Designing an antibody Fv against Roseburia acylphosphatase

This site posed a problem of mixed chemistry. Along one helix, acids, amides and an arginine lay among greasy side chains, with aromatic residues on a neighbouring helix and a loop and strand alongside. A binder had to cover the nonpolar surface while offering partners to the polar groups it shielded from water. The target was an acylphosphatase from Roseburia, possibly a single domain of it, and the binder was an antibody Fv. All structures and outcomes here were computed, not measured by experiment.

Target sequence: MSENRKIRVFYQFNGYVQGVGFRYRMSHLAGYFGVTGWVRNEYDGSVQAELQGLPEEIDMIIQRLCQDRYIEICSMDRKELPLDETERGFHVKY

Starting design: VH: EVQLVESGGGLIQPGGSLRLSCVVSGFTLSIALMSWIRQAPGKGLEWVSVIFGADIARYADSVKGRFTISRDSSQNTLYLQMNSLRAEDTAVYYCARLKAGFNAWGQGTLVTVSS VL: DIQMTQSPSPLSASVGDRVTITCQASQDILEELNWYQQKPGKAPKLLIHDATSLNAGVPSRFSGSGSGTDFTFTISSLQPEDIATYYCQQDIRFPLTFGGGTKVEIK

This is the structural model for those sequences.
């Protein structure tokens, strides 16, 4: 019970990650799990996101994106962040 | 062409340790999602572990704390370190690549845990 | 953990028959379900991913349908080379879990 604490993580995804349904798929999975945060396309072609929720559910979202037929993640950077206890929902940012 | 070749299986006593290897080719191991999946004789398939991203690892509860998945991308090799082996760990162990399902499998290596 | 329940098991059918295997998840898994074929002494082979998508090189007589908790795998006209055990598998939550398998035999 004490092992199921929420975390917040930042991710940057590099590769063929724009124009392939990345943001929609992440948003759909986040809604399924109740993970909060945001996802955004960057000018350099990367995708950035912050995800807040149970570690295993966040990892499942990342794993599902990594295994997708059309998304090609070549590298990713991960950084743990402080929680935002006021955050609600998962949003696509522009 | 994607190839996966497991090795390191054998006969071991309960409480012993064994390290399985999976040599891969045809894709970049460092960015791949890799799993170990096992099958006890005459039984179904059981997922054991996955490694992905910046070496994030997840395990089935039955092996958590005893097994460790790792990889050495310079050697194109995935590993499964198995400690504190039990009779119920007896199985053929497959390495597999996860990309739109488990789309590539090795031929398996047999681990027998018996007195 | 998400339990995956397959039926029937085993299954006997004649060449040319339509074969249907069902897979039930203990909770909603969206469309995150895969189907595998395993022949004796061989590694499993992916047939269908994401409930309905045929893997490359898989004959069109194989198909899948369903979403949520109820999934169906169909062989439209059973061939002799389809004698195998078929497994479903979910990948929405850790631990990833397989069904118990359905052994398909020829009468």
């Amino acid at each position: 019970m004490s092992e199921n604490r929420k975390i917040r993580v930042f991710y940057q995804f590099n590769g063929y990650v724009q124009g392939v349904g990345f943001r929609y798929r992440m948003s759909h999975l986040a809604g399924y799990f109740g993970v909060t945060g945001w996802v955004r396309n960057e000018y350099d072609g990367s995708v950035q996101a912050e995800l807040q929720g149970l570690p295993e559910e966040i990892d499942m979202i990342i794993q599902r994106l990594c295994q997708d037929r059309y998304i090609e993640i070549c590298s990713m950077d991960r950084k743990e962040l402080p929680l935002d206890e006021t955050e609600r929902g998962f949003h696509v940012k522009y | 062409e994607v190839q996966l070749v497991e090795s390191g299986g054998g006969l071991i006593q309960p409480g012993g340790s064994l390290r399985l290897s999976c040599v891969v080719s045809g894709f970049t191991l460092s960015i791949a999602l890799m799993s170990w999946i096992r099958q006890a004789p005459g039984k179904g398939l059981e997922w054991v572990s996955v490694i992905f991203g910046a070496d994030i690892a997840r395990y089935a509860d039955s092996v958590k704390g005893r097994f460790t998945i790792s990889r050495d991308s310079s050697q194109n090799t995935l590993y499964l370190q198995m400690n504190s082996l039990r009779a119920e760990d007896t199985a053929v162990y497959y390495c597999a690549r996860l990309k739109a399902g488990f789309n590539a499998w090795g031929q398996g290596t047999l681990v027998t845990v018996s007195s | 953990d998400i339990q995956m329940t397959q039926s029937p098991s085993p299954l006997s059918a004649s060449v040319g028959d339509r074969v249907t295997i069902t897979c039930q998840a203990s909770q909603d898994i969206l469309e995150e379900l895969n189907w595998y074929q395993q022949k004796p002494g061989k590694a499993p082979k992916l047939l269908i991913h994401d409930a309905t998508s045929l893997n490359a090189g898989v004959p069109s007589r194989f198909s899948g349908s369903g979403s949520g908790t109820d999934f169906t795998f169909t062989i439209s006209s059973l061939q002799p080379e389809d004698i195998a055990t078929y497994y479903c598998q979910q990948d929405i939550r850790f631990p990833l879990t397989f069904g118990g398998g359905t052994k398909v035999e020829i009468k």

Binder residues carry H: for the heavy chain or L: for the light chain, and target residues have no prefix. Numbering is sequential along each chain. Each trial was made on, and compared with, the baseline, meaning the best design up to that point.

Trial 1 changed H:alanine 100 to glycine in CDR-H3, and the variant was predicted to keep its affinity. Alanine had rested against Arg69 and made a backbone-to-backbone hydrogen bond with Gln67. Glycine kept that bond and traded the packing for further backbone bonds to Gln67 and Arg69, while L:Asn55 also bonded to Arg69. The methyl group appeared dispensable, but removing it brought no advantage, so alanine stayed.

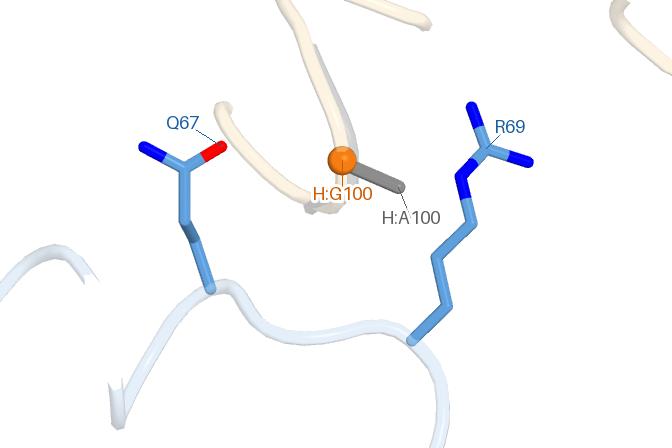
H:alanine 100 to glycine near Gln67 and Arg69, with the old side chain gray, the new one orange and target residues blue. Throughout, dashed lines are the polar contacts of just the one model drawn; the description keeps to bonds found in a majority of the models.

Trial 2 changed H:leucine 98 to tyrosine, also in CDR-H3, and modelled binding came out about the same. The larger ring extended leucine's contact with Gln67 to Arg64. Elsewhere, H:Lys99 bonded to the Cys66 backbone and CDR-L1 gained packing on His28 and Tyr32, but CDR-H1 lost its contacts with Gln63, Cys66 and Cys74. These gains and losses may have cancelled, and the baseline stood.

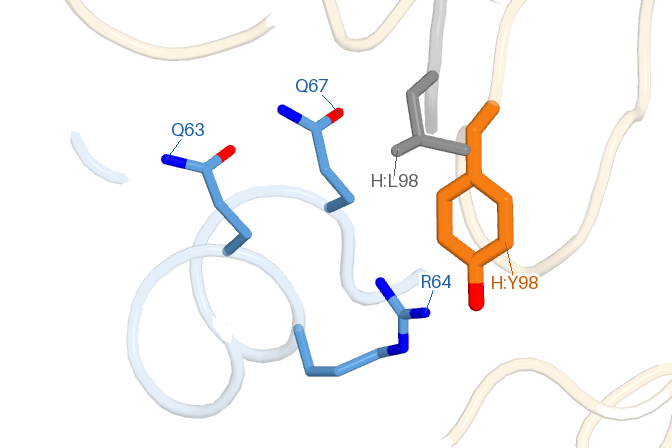
H:leucine 98 to tyrosine, shown with Gln63, Arg64 and Gln67.

Trial 3 changed H:alanine 54 to leucine in CDR-H2. All told, this variant was predicted to bind more strongly. Alanine had made no steady contact, whereas leucine reached Met76 and Arg78 on the target's strand. Methionine and the hydrocarbon stem of arginine both suit an aliphatic partner, so the gain plausibly came from covering unused surface. L:Asp91 also acquired a hydrogen bond to Gln63 and packing against Arg64. The variant became the baseline.

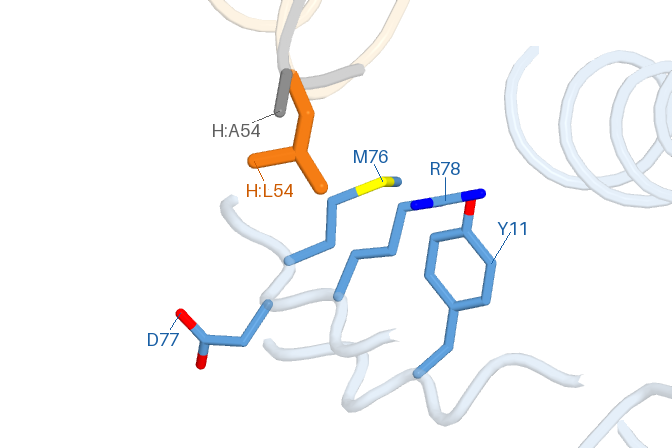
H:alanine 54 to leucine, shown with Tyr11, Met76, Asp77 and Arg78.

Trial 4 changed H:leucine 33 to glutamine in CDR-H1, giving a variant expected to bind about as well as the baseline. Both side chains lay against Gln63, Cys66 and Gln67, and glutamine added a hydrogen bond to the Gln63 backbone. An amide gives up bonds to water when it enters an interface, and the new bond may only have repaid that cost. Leucine was retained.

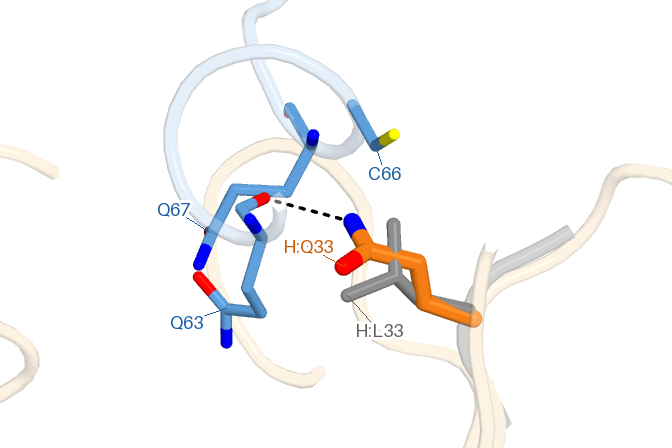
H:leucine 33 to glutamine, shown with Gln63, Cys66 and Gln67.

Trial 5 changed H:arginine 58 to phenylalanine in CDR-H2. Given this edit, the variant was expected to equal the baseline. Arginine had touched Glu56 and formed a salt bridge with Asp59, while phenylalanine simply lay against both acids. The light chain's contacts shifted too, with L:Arg93 meeting Met60 and L:His49 losing a bond to Arg69, among other changes. Ring packing seemed able to stand in for the salt bridge, but the edit was not kept.

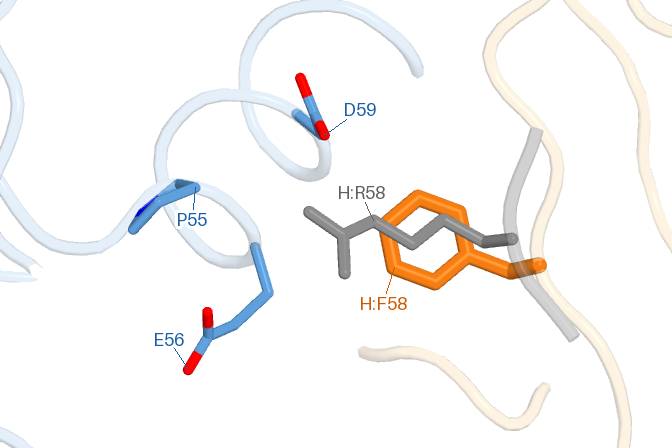
H:arginine 58 to phenylalanine, shown with Pro55, Glu56 and Asp59.

Trial 6 examined L:leucine 54 to histidine in CDR-L2, and computed binding was essentially unaffected. Either side chain only grazed Arg69. The position probably lay too far out for its chemistry to matter, and the baseline was unchanged.

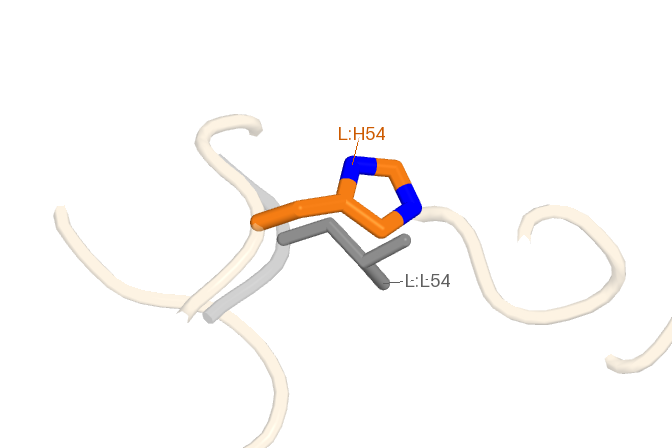
L:leucine 54 to histidine, with no target residue near enough to be drawn.

Trial 7 changed L:phenylalanine 94 to tyrosine in CDR-L3, and the variant gained predicted affinity. Phenylalanine had packed against Asp59, Met60 and Gln63. Tyrosine preserved those contacts, reached Glu56 and hydrogen-bonded to Gln63. A ring with a polar tip fits a patch where methionine sits among acids and an amide, which may explain the gain. It came despite the loss of hydrogen bonds from H:Gly101 to Gln67, L:His49 to Arg69 and L:Asp91 to Gln63. Tyrosine joined H:Leu54 in the baseline.

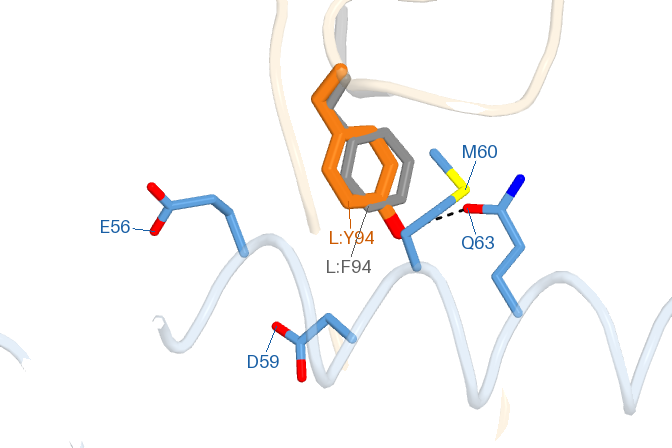
L:phenylalanine 94 to tyrosine, shown with Glu56, Asp59, Met60 and Gln63.

Trial 8 changed the new L:tyrosine 94 to glutamine, and modelled binding came out worse. Glutamine still bonded to Gln63, but its packing shrank to Met60 alone. Heavy-chain contacts with Glu56, Asp59 and Cys66 also disappeared, although L:Asp28 gained one with Tyr32. Together with the previous trial, this suggested that the hydrogen bond could not replace the ring's broad surface. Tyrosine stayed.

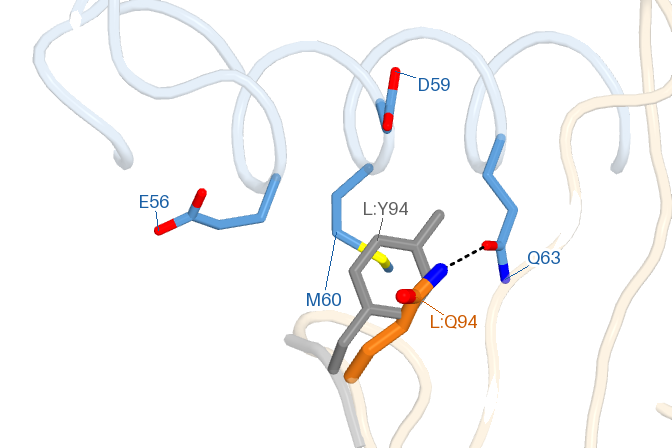
L:tyrosine 94 to glutamine, shown with Glu56, Asp59, Met60 and Gln63.

Trial 9 changed H:arginine 58 to lysine. All told, the variant was predicted to bind no differently. Lysine preserved the salt bridge with Asp59 and packed against that residue instead of Glu56. Either cation could evidently pair with the acid, although phenylalanine had already done as well with no charge. Arginine remained in the baseline.

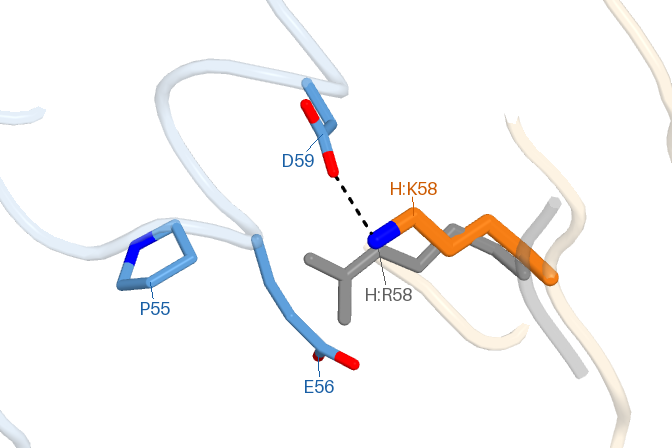
H:arginine 58 to lysine, shown with Pro55, Glu56 and Asp59.

Trial 10 combined H:leucine 98 to asparagine with L:aspartate 91 to tyrosine, and the variant was predicted to bind less avidly than the baseline. In CDR-H3, asparagine kept leucine's contact with Gln67 but not the one leucine made with Gln63 in this baseline. In CDR-L3, tyrosine merely leaned on Arg64, where aspartate had formed a salt bridge with it and a hydrogen bond to Gln67. Packing by H:Leu33, H:Ile56 and L:Glu32 was also reduced. Removing an acid from beside Arg64 was a plausible cause, but neither edit was tried alone, so the loss could not be assigned. Both were discarded.

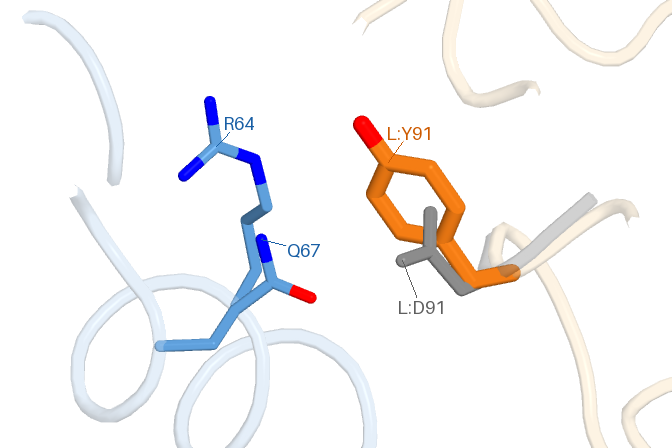
L:aspartate 91 to tyrosine, shown with Arg64 and Gln67.

Trial 11 changed H:lysine 99 to arginine in CDR-H3, and the variant was expected to match the baseline. Lysine had touched Gln67 and bonded to the backbone of Asp68 and Ile71. Arginine bonded to the backbone of Arg69 and Ile71 instead, while H:Leu54 gained contact with Asp77. Both side chains can donate hydrogen bonds to carbonyl oxygens, which may be all this loop required. Lysine stayed.

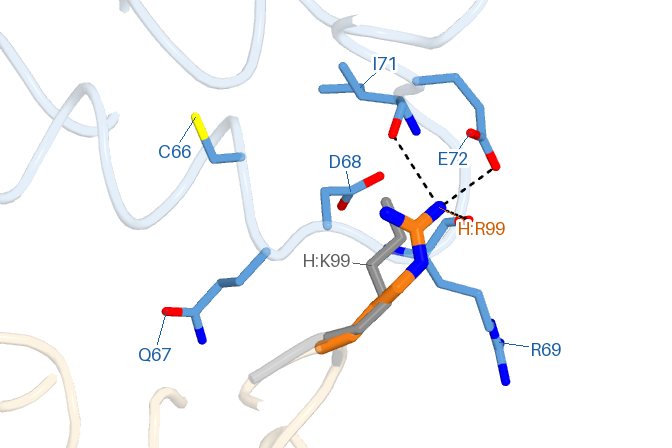
H:lysine 99 to arginine, shown with Cys66, Gln67, Asp68, Arg69, Ile71 and Glu72.

Trial 12 examined H:leucine 33 to valine together with H:arginine 58 to tyrosine, and computed binding was enhanced. Valine, though shorter, kept the contacts with Gln63, Cys66 and Gln67. Tyrosine lay against Glu56 and Asp59 and replaced the salt bridge to Asp59 with a hydrogen bond. H:Lys99 gained packing on Asp68, while L:Tyr94 lost its contact with Asp59. Tyrosine may have united the packing seen with phenylalanine and the polar pairing seen with the cations, but valine could also have contributed, and no variant separated them. Both edits entered the baseline.

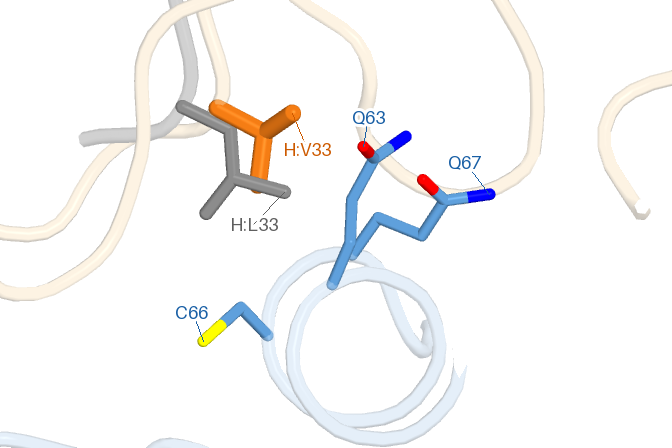
H:leucine 33 to valine, shown with Gln63, Cys66 and Gln67.

Trial 13 changed L:aspartate 28 to asparagine in CDR-L1, and the variant kept its predicted affinity. Its hydrogen bond to Tyr32 came from the binder's backbone and survived the swap. The side chain's charge therefore seemed unimportant, and aspartate was retained.

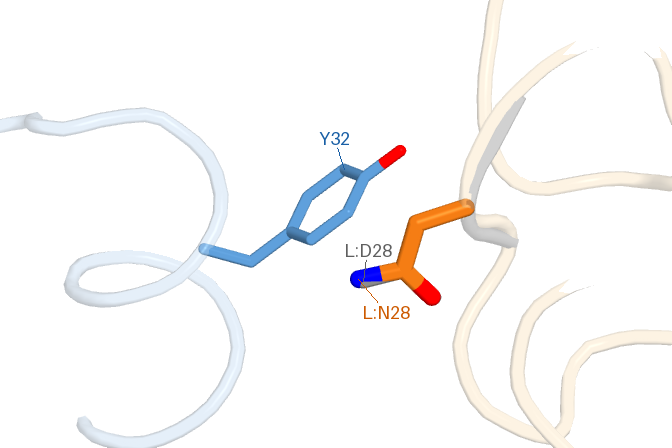
L:aspartate 28 to asparagine, shown with Tyr32.

Trial 14 changed H:leucine 98 to isoleucine, and modelled binding again came out about the same. Both isomers rested against Gln67, suggesting that this contact did not depend on where the side chain branched. The baseline stood.

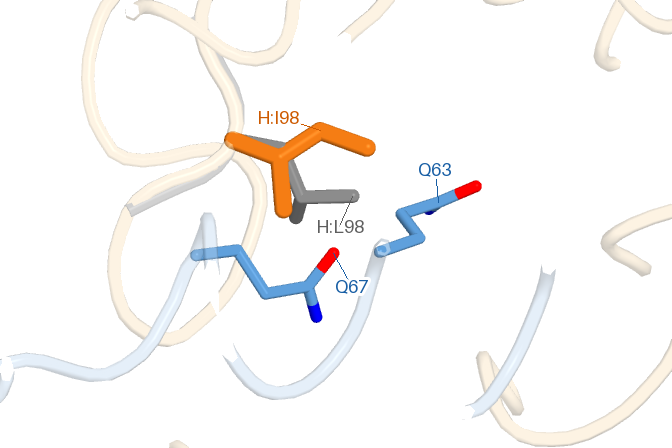
H:leucine 98 to isoleucine, shown with Gln63 and Gln67.

Trial 15 changed H:leucine 98 to threonine. All told, this variant was predicted to bind no differently. The smaller, more polar threonine still reached Gln67. With tyrosine and isoleucine also tolerated, the position seemed to demand little in size or shape, and leucine stayed.

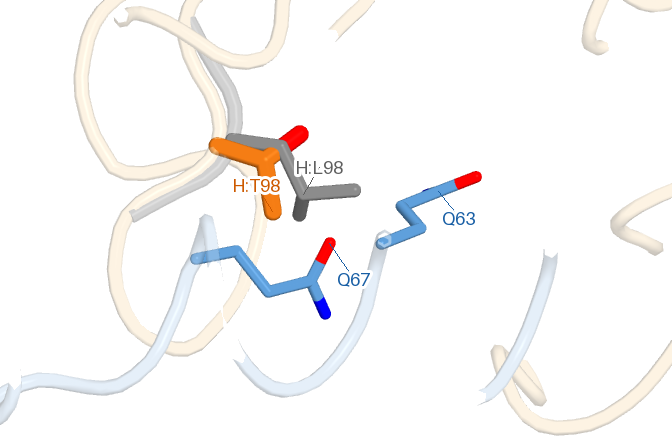
H:leucine 98 to threonine, shown with Gln63 and Gln67.

The best design overall came from trial 12 and carried H:leucine 33 to valine, H:alanine 54 to leucine, H:arginine 58 to tyrosine and L:phenylalanine 94 to tyrosine. It was predicted to bind far better than the starting design, and its interface was modelled with confidence.

Final design: VH: EVQLVESGGGLIQPGGSLRLSCVVSGFTLSIAVMSWIRQAPGKGLEWVSVIFGLDIAYYADSVKGRFTISRDSSQNTLYLQMNSLRAEDTAVYYCARLKAGFNAWGQGTLVTVSS VL: DIQMTQSPSPLSASVGDRVTITCQASQDILEELNWYQQKPGKAPKLLIHDATSLNAGVPSRFSGSGSGTDFTFTISSLQPEDIATYYCQQDIRYPLTFGGGTKVEIK

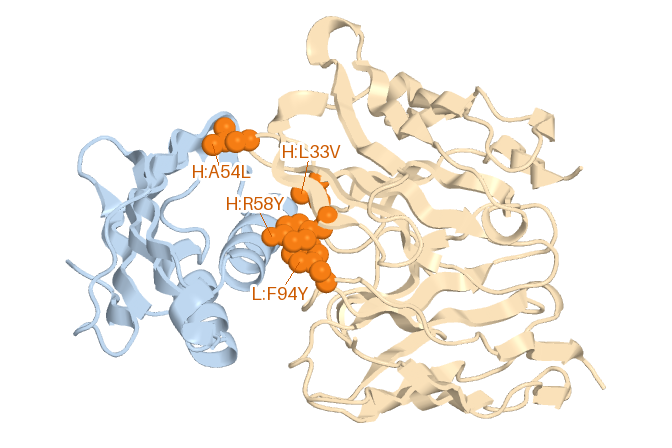
The whole final complex, with the target pale blue, the binder pale orange and the side chains that differ from the start as orange spheres.

For this target, the predictions favored broad packing with polar groups placed to meet the helix. They favored leucine at H:54 to reach Met76 and Arg78, and tyrosine at L:94 to cover Met60 and bond to Gln63. Tyrosine at H:58, facing Glu56 and Asp59, and valine at H:33, against Gln63, Cys66 and Gln67, were favored as a pair. A hydrogen-bond donor such as lysine or arginine suited H:99, beside the loop's backbone.

The rest of the modelled interface included the acids L:Glu32, L:Asp50 and L:Asp91 around Arg64, L:Arg93 paired with Glu57, and the H:100 backbone bonded to Gln67. Nonpolar cover came from H:Phe52 and H:Ile56 on the helix, H:Ile31 on Cys74, L:Leu30 on Tyr32, and L:Ile92 on Tyr32 and Phe33. Most of these were never varied, so their importance remained an inference. The predictions argued against trading the L:94 ring for glutamine, and against combining asparagine at H:98 with tyrosine at L:91. They offered little reason to pursue further conservative swaps at H:98 or edits at the peripheral L:28 and L:54.